Researcher: The target is a DUF3244 domain-containing protein from a Chitinophagales bacterium, possibly just one domain of it: MKFFSTLCALFLSVLFSRAQTKILDSFIDWPSGNLTVFLSDSLPVQSVQILIGSAPDSSDLSNQTFSLGTNLTEADNMLILPIGSFSHGDYYMDILVTVEGNTVAEMEYKATYSN

The starting minibinder is: SEKLLTISDQGPPLITDPKGNVFHIATPEDQIEFMRIFIERAKERGAKTQEEAILAAVKEARELYERLQ

Structure prediction before any mutation:
């Protein structure tokens, strides 16, 4: 009885504890204005929202949404997004990825453009 | 075409051709190809999952830039 109950709980917990898509890392090529986002899997991406602020928790510089059929390039576990050109400085980035109708991952970080 | 690869500190690597002309990776396809090379190298070196391979690839790409300075 106890072993059977434990196995059922473990099995059900596996069924309901699906691995979630994560943002592993991101890179900005400042001269080209392209942002690369690396995901933990290659599930079809529905949309990506990119927020760029001049201060923590702000989005005063940019708020862009990319979706299927726009300037979003997806291959393997990579997304390439044309976010535009920025001058040298510090930026506060917030990346939100939606996969298969779910907001799956968010990454917040400070990015610095210097020579 | 023949290209030498270099990496910038803040983004995808620069492409240097055999004549010394320097290009940013201007297209998403160029960047995808470059990162695929590093991901495959990470798998050959023992990365067991795609996630491990990507994290190692990104680390190697950044370290290459530091060595080329």
């Amino acid at each position: 009885m106890k072993f059977f109950s434990t196995l059922c709980a473990l099995f059900l917990s596996v069924l309901f504890s699906r691995a979630q898509t994560k943002i592993l890392d991101s890179f900005i090529d400042w001269p080209s204005g392209n942002l690369t986002v690396f995901l933990s899997d290659s599930l079809p991406v529905q949309s990506v929202q990119i927020l760029i602020g001049s201060a923590p928790d702000s989005s005063d510089l940019s708020n862009q949404t990319f979706s299927l059929g726009t300037n979003l390039t997806e291959a393997d576990n990579m997304l390439i997004l044309p976010i535009g050109s920025f001058s040298h400085g510090d930026y506060y980035m917030d990346i939100l990825v939606t996969v298969e109708g779910n907001t799956v991952a968010e990454m917040e970080y400070k990015a610095t453009y210097s020579n | 075409s023949e290209k030498l690869l270099t990496i910038s500190d803040q983004g995808p690597p620069l492409i240097t051709d055999p004549k010394g002309n320097v290009f940013h990776i201007a297209t998403p396809e160029d960047q995808i190809e470059f990162m695929r090379i590093f991901i495959e190298r990470a798998k050959e070196r023992g990365a067991k999952t795609q996630e491990e391979a990507i994290l190692a690839a990104v680390k190697e790409a950044r370290e290459l830039y530091e060595r080329l300075q």

What is the site like?

Modeller: It is mostly strand surface. Target Leu24, Phe27, Phe38, Met78 and Ile80 offer hydrophobic side chains, with charged Lys22, Asp25 and Asp76 alongside. The starting binder lays two helices against it. Every structure and outcome here is a prediction, with no experimental affinity data behind it. Each variant is compared with the baseline, the best design so far.

Researcher: Does F38Y, in the binder's first helix, reduce affinity for the target?

Modeller: No, predicted affinity rises, and this variant becomes the baseline. Neither Phe nor Tyr here touches the target steadily. Binder Tyr65 gains packing on target Asp29, so the added hydroxyl may act indirectly.

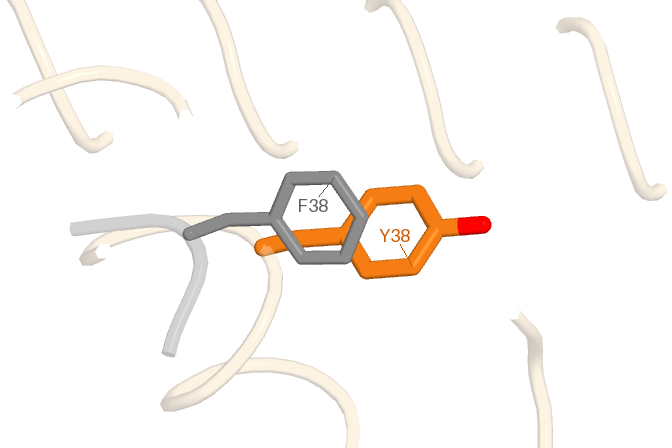
Binder edit F38Y, with the old side chain gray and the new one orange; target residues, blue in these close-ups, are too distant to appear. In every panel, a dashed line is a polar contact in that particular model; the text counts only contacts that most of the models share.

Researcher: Is binding lower or higher after I39R, in the same helix?

Modeller: Much lower, as predicted. Binder Ile39 only grazes target Phe38, and with Arg the complex cannot be modelled reliably. A long, charged side chain may be hard to accommodate beside that hydrophobic patch.

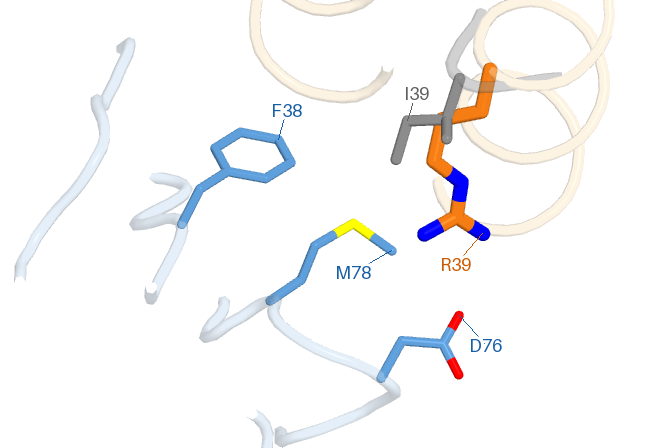
I39R laid onto the earlier pose, with target Phe38, Asp76 and Met78.

Researcher: Assess whether R62L, in the second helix, damages binding.

Modeller: It doesn't; predicted binding is stable, and the baseline stays. Binder Arg62 forms a salt bridge with target Asp25, hydrogen-bonds to the Ser26 backbone and packs on Phe27. Leu keeps only the packing. Elsewhere, binder Gln69 gains target Asn115, while binder Leu55 loses target Leu24. The polar contacts look dispensable.

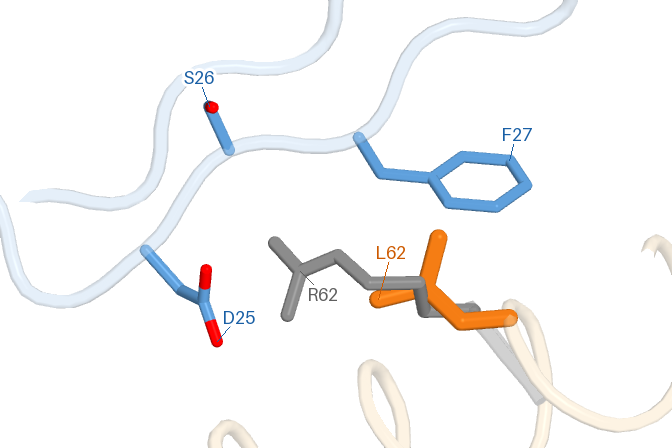
R62L beside target Asp25, Ser26 and Phe27.

Researcher: Does V58H, also in the second helix, weaken binding?

Modeller: Yes, predicted affinity falls sharply. Binder Val58 packs against target Asp25 and Phe38, whereas His yields no dependable pose. The larger, polar ring probably fits poorly in a space suited to a compact hydrophobic group.

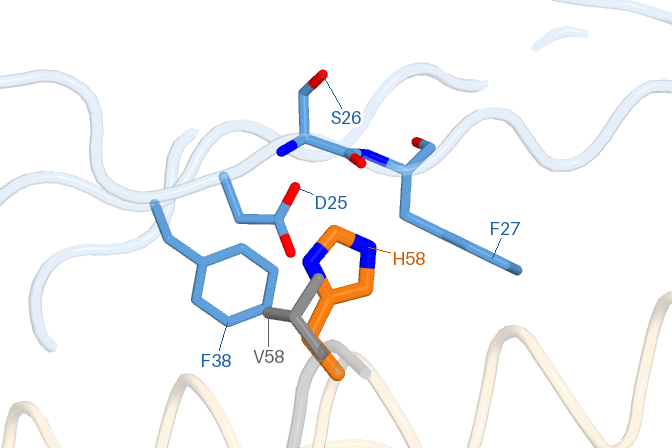
V58H beside target Asp25, Ser26, Phe27 and Phe38.

Researcher: Is binding lower or higher with the loop edit T27H?

Modeller: Lower, by the prediction. Binder Thr27 just brushes target Asn34, and His makes no lasting contact. So small a change hardly explains the decline.

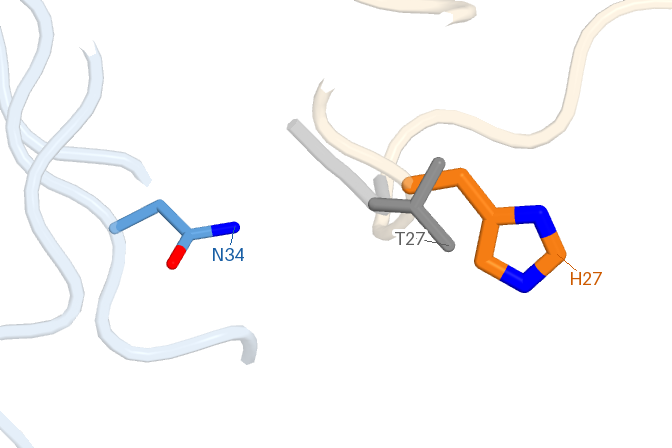
T27H near target Asn34.

Researcher: Assess whether R36Y, in the first helix, damages binding.

Modeller: It does; modelled binding suffers. Binder Arg36 makes a salt bridge with target Asp76. Tyr substitutes a hydrogen bond and packs on target Met78, while binder Ile54 and Leu55 lose target Asn77 and Leu24 respectively. A neutral hydroxyl may be a poor replacement for the charge pair.

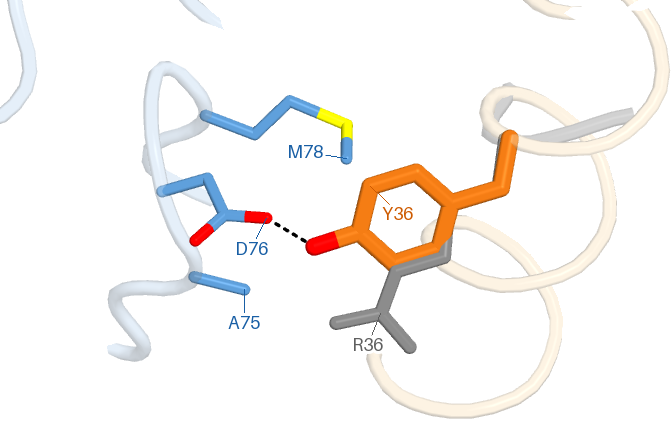
R36Y beside target Ala75, Asp76 and Met78.

Researcher: Does M35F, next door, reduce affinity?

Modeller: No, predicted affinity increases greatly, and the edit is carried forward. Binder Met35 lies against target Phe27, Phe38 and Met78. Phe keeps all three and adds Thr36, while binder Val58 now reaches target Phe27. A rigid, flat ring plausibly fills this aromatic patch better than flexible Met.

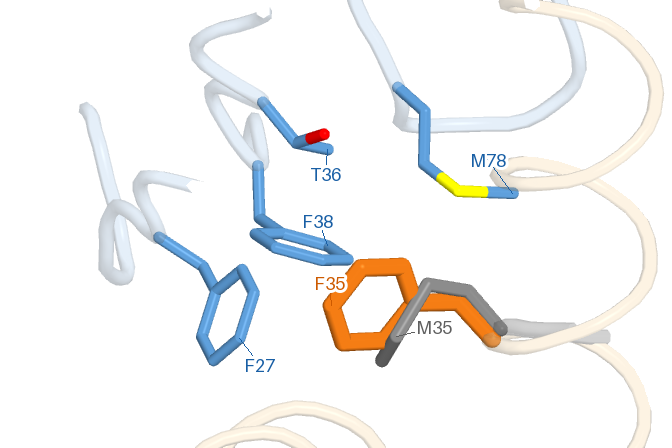
M35F among target Phe27, Thr36, Phe38 and Met78.

Researcher: Is binding lower or higher after I32V, a turn earlier?

Modeller: Neither; the prediction is essentially the same, so Ile stays. Binder Ile32 covers target Ala75, Met78 and Ile80. Val, one carbon shorter, gives up Met78, apparently at little cost.

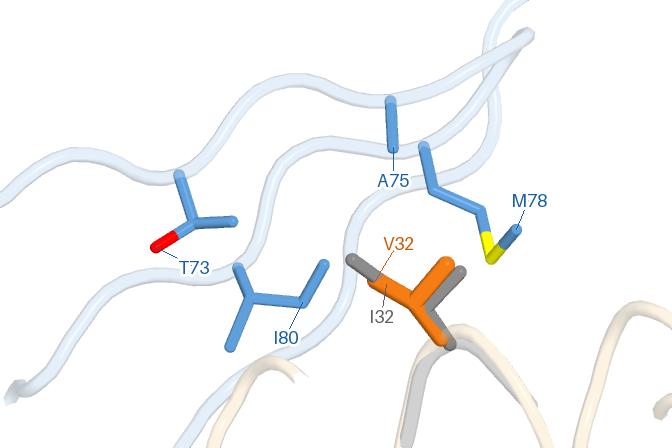
I32V beside target Thr73, Ala75, Met78 and Ile80.

Researcher: Assess whether F23L, in the binder's third strand, damages binding.

Modeller: It doesn't; predicted binding improves, giving a new baseline. Neither side chain holds a target contact, but the interface rearranges. Binder Ile7 and Pro13 gain target Phe27, and Pro13 also gains Asp29. Binder Pro28, Ile32 and Phe35 lose target Thr73, Ile80 and Thr36 respectively. The smaller residue may let the binder's loops settle against the target.

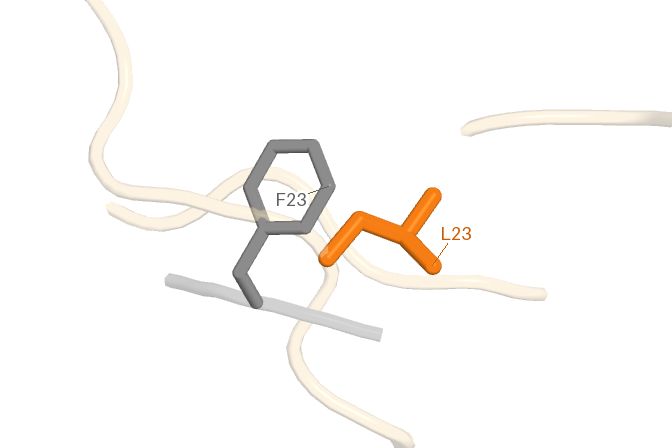
F23L with the old binder laid onto the new pose and no target residue close enough to draw.

Researcher: Does E51V, in the second helix, reduce affinity?

Modeller: No, predicted affinity seems steady, and the baseline is unchanged. Binder Glu51 pairs with target Lys22 and packs on Leu24. Val drops the salt bridge but touches Leu24 and Ser40, so the charge seems optional.

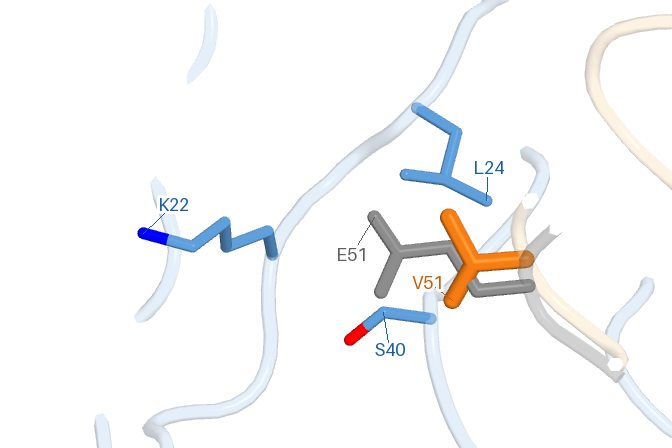
E51V beside target Lys22, Leu24 and Ser40.

Researcher: And is binding lower or higher with E51D?

Modeller: Neither; it is modelled as about equal, so Glu remains. The shorter acid retains the target Lys22 salt bridge and Leu24 packing, and adds Ser40 without evident benefit.

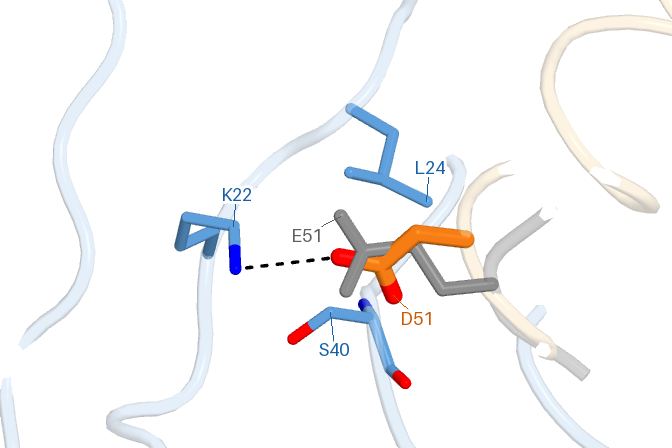
E51D beside target Lys22, Leu24 and Ser40.

Researcher: Assess whether the loop edit P12L damages binding.

Modeller: It does; predicted binding suffers. Binder Pro12 rests on target Asp29 and Pro31, while Leu only skims Pro31. The pose shifts, and binder Ile7, Pro13 and Gln31 all lose target Phe27. Gln31 gains hydrogen bonds to target Asp29 and Ser32, and binder Ile32 regains target Ile80, but these don't compensate. Proline's rigidity probably helps position the loop.

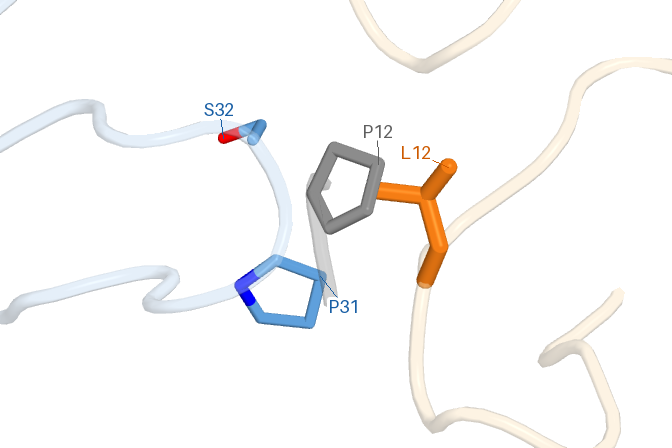
P12L beside target Pro31 and Ser32, with the old binder laid onto the new pose.

Researcher: Does I25T, in the third strand, reduce affinity?

Modeller: Yes, predicted affinity drops steeply. Binder Ile25 lightly touches target Asp29, Pro31 and Ser32; Thr has no stable contact. The binder moves, recovering the contacts lost with F23L, but its Pro13 and Gln31 leave target Phe27, and Gln31 loses its hydrogen bond to target Thr36. Ile may support the surrounding structure in a way that smaller, polar Thr cannot.

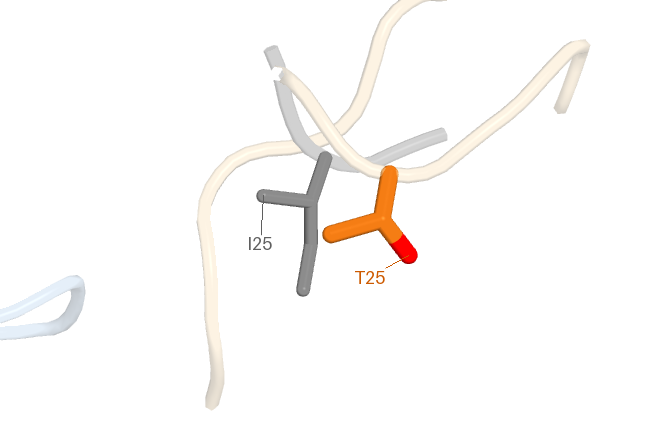
I25T with the old binder laid onto the new pose and no target residue close enough to draw.

Researcher: Is binding lower or higher after the loop edit I7Y?

Modeller: Far lower in the prediction. Binder Ile7 packs on target Phe27, and Tyr reaches both Phe27 and Phe38. However, binder Gln31 loses target Phe27, and binder Arg62 loses its hydrogen bond to the target Ser26 backbone. The ring may crowd its neighbours.

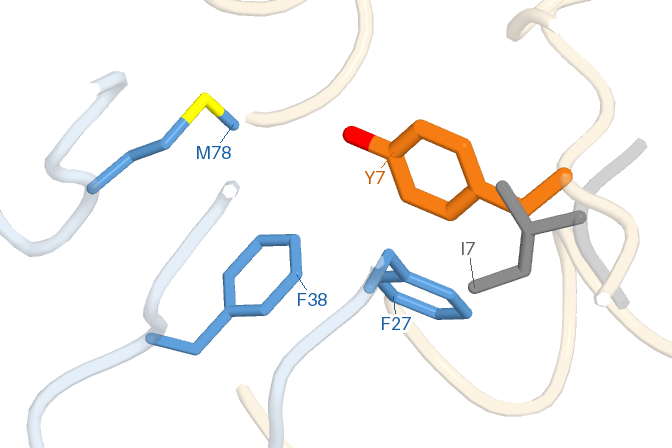
I7Y beside target Phe27, Phe38 and Met78.

Researcher: Assess whether I7M damages binding.

Modeller: It does; modelled binding suffers badly. Met still meets target Phe27, but binder Pro12, Pro13 and Gln31 lose target Pro31, Asp29 and Phe27 respectively. Together with the Tyr result, this suggests that Ile's compact, branched shape matters more than hydrophobicity alone.

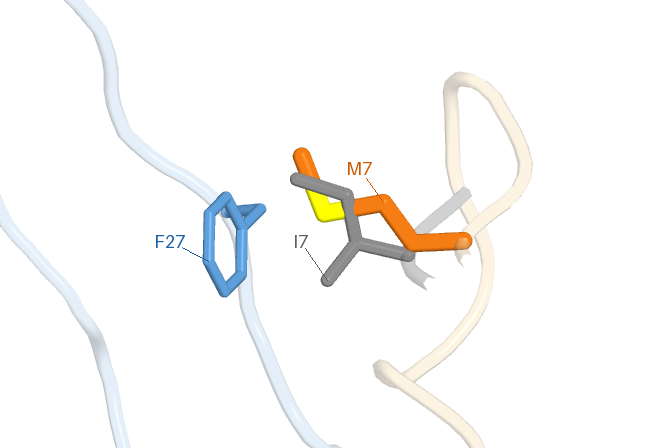
I7M beside target Phe27.

Researcher: Does E51S reduce affinity?

Modeller: No, predicted affinity holds, and Glu is kept. Ser loses the salt bridge to target Lys22 but still touches Leu24, as every residue tried here does.

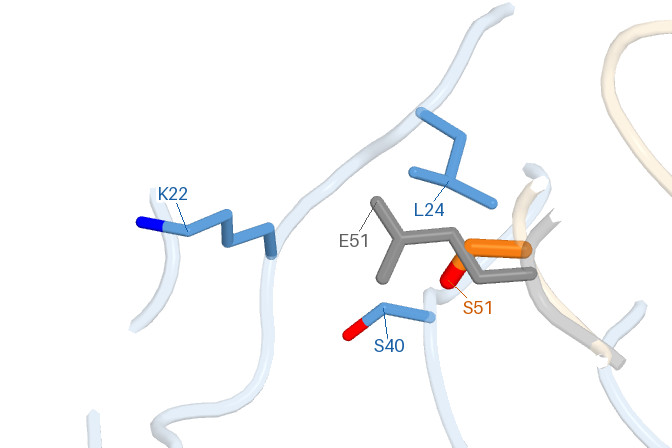
E51S beside target Lys22, Leu24 and Ser40.

Researcher: Is binding lower or higher after I25Y?

Modeller: Predicted binding is lower. Where binder Ile25 makes only light contact, Tyr packs on target Phe27 and Asp29. The pose moves, taking binder Ile7 and Pro13 off target Phe27, and binder Pro12 off target Pro31. Binder Gln31, Ile32 and Phe35 gain target Asp29, Ile80 and Thr36 respectively. As with Thr, the cost may come from unsettling the loop contacts.

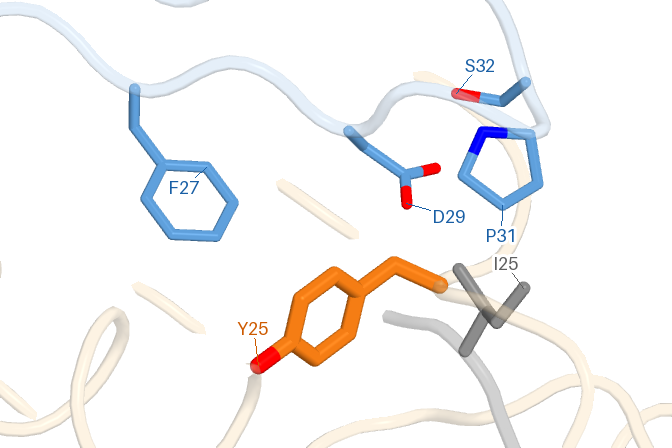
I25Y beside target Phe27, Asp29, Pro31 and Ser32, with the old binder laid onto the new pose.

Researcher: Assess whether R62K damages binding.

Modeller: It doesn't; computed binding is stable, and Arg stays. Lys keeps the salt bridge to target Asp25 but not the Ser26 backbone hydrogen bond, and binder Val58 loses target Asp25. Like Leu, it suggests a tolerant position.

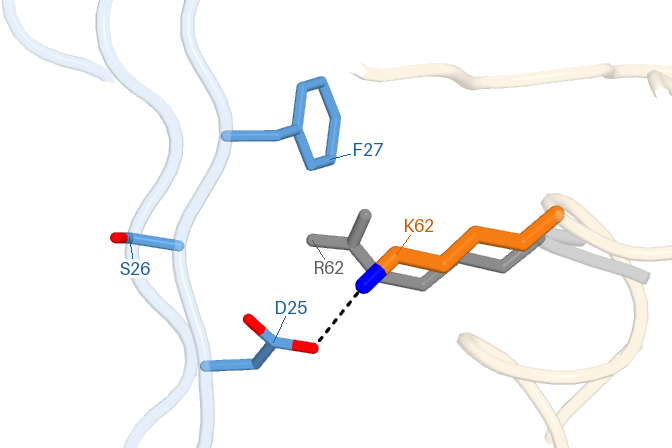
R62K beside target Asp25, Ser26 and Phe27.

Researcher: Which design comes out best?

Modeller: The one carrying F38Y, M35F and F23L, predicted to bind far better than the start, with a confidently modelled interface: SEKLLTISDQGPPLITDPKGNVLHIATPEDQIEFFRIYIERAKERGAKTQEEAILAAVKEARELYERLQ

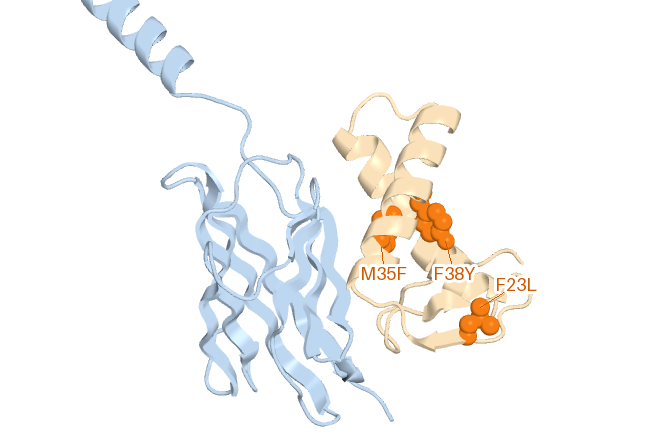
The final complex, with the target pale blue, the binder pale orange and the side chains that differ from the start as orange spheres.

Researcher: What does this target want from a binder?

Modeller: The predictions favor a well-fitted hydrophobic centre. Binder position 35 does best with an aromatic ring against target Phe27, Phe38 and Met78, flanked by compact Val58 and by Ile or Val at 32. Binder Ile54 and Leu55 cover target Leu24, and binder Gln31 hydrogen-bonds to target Thr36, though these three go unedited.

Binder Ile7, Pro12 and Pro13 extend the interface over target Phe27, Asp29 and Pro31, apparently supported by binder Leu23 and Ile25. Tyr is preferred at binder position 38 despite making no steady contact. Among the charges, binder Arg36 opposite target Asp76 looks worth keeping, while binder positions 51 and 62 accept charged or neutral residues.

The predictions disfavor Arg at binder position 39, His at 27 or 58, and the replacements tried for Ile7, Pro12 and Ile25. They also caution against extra contacts that come at the expense of the existing packing around target Phe27.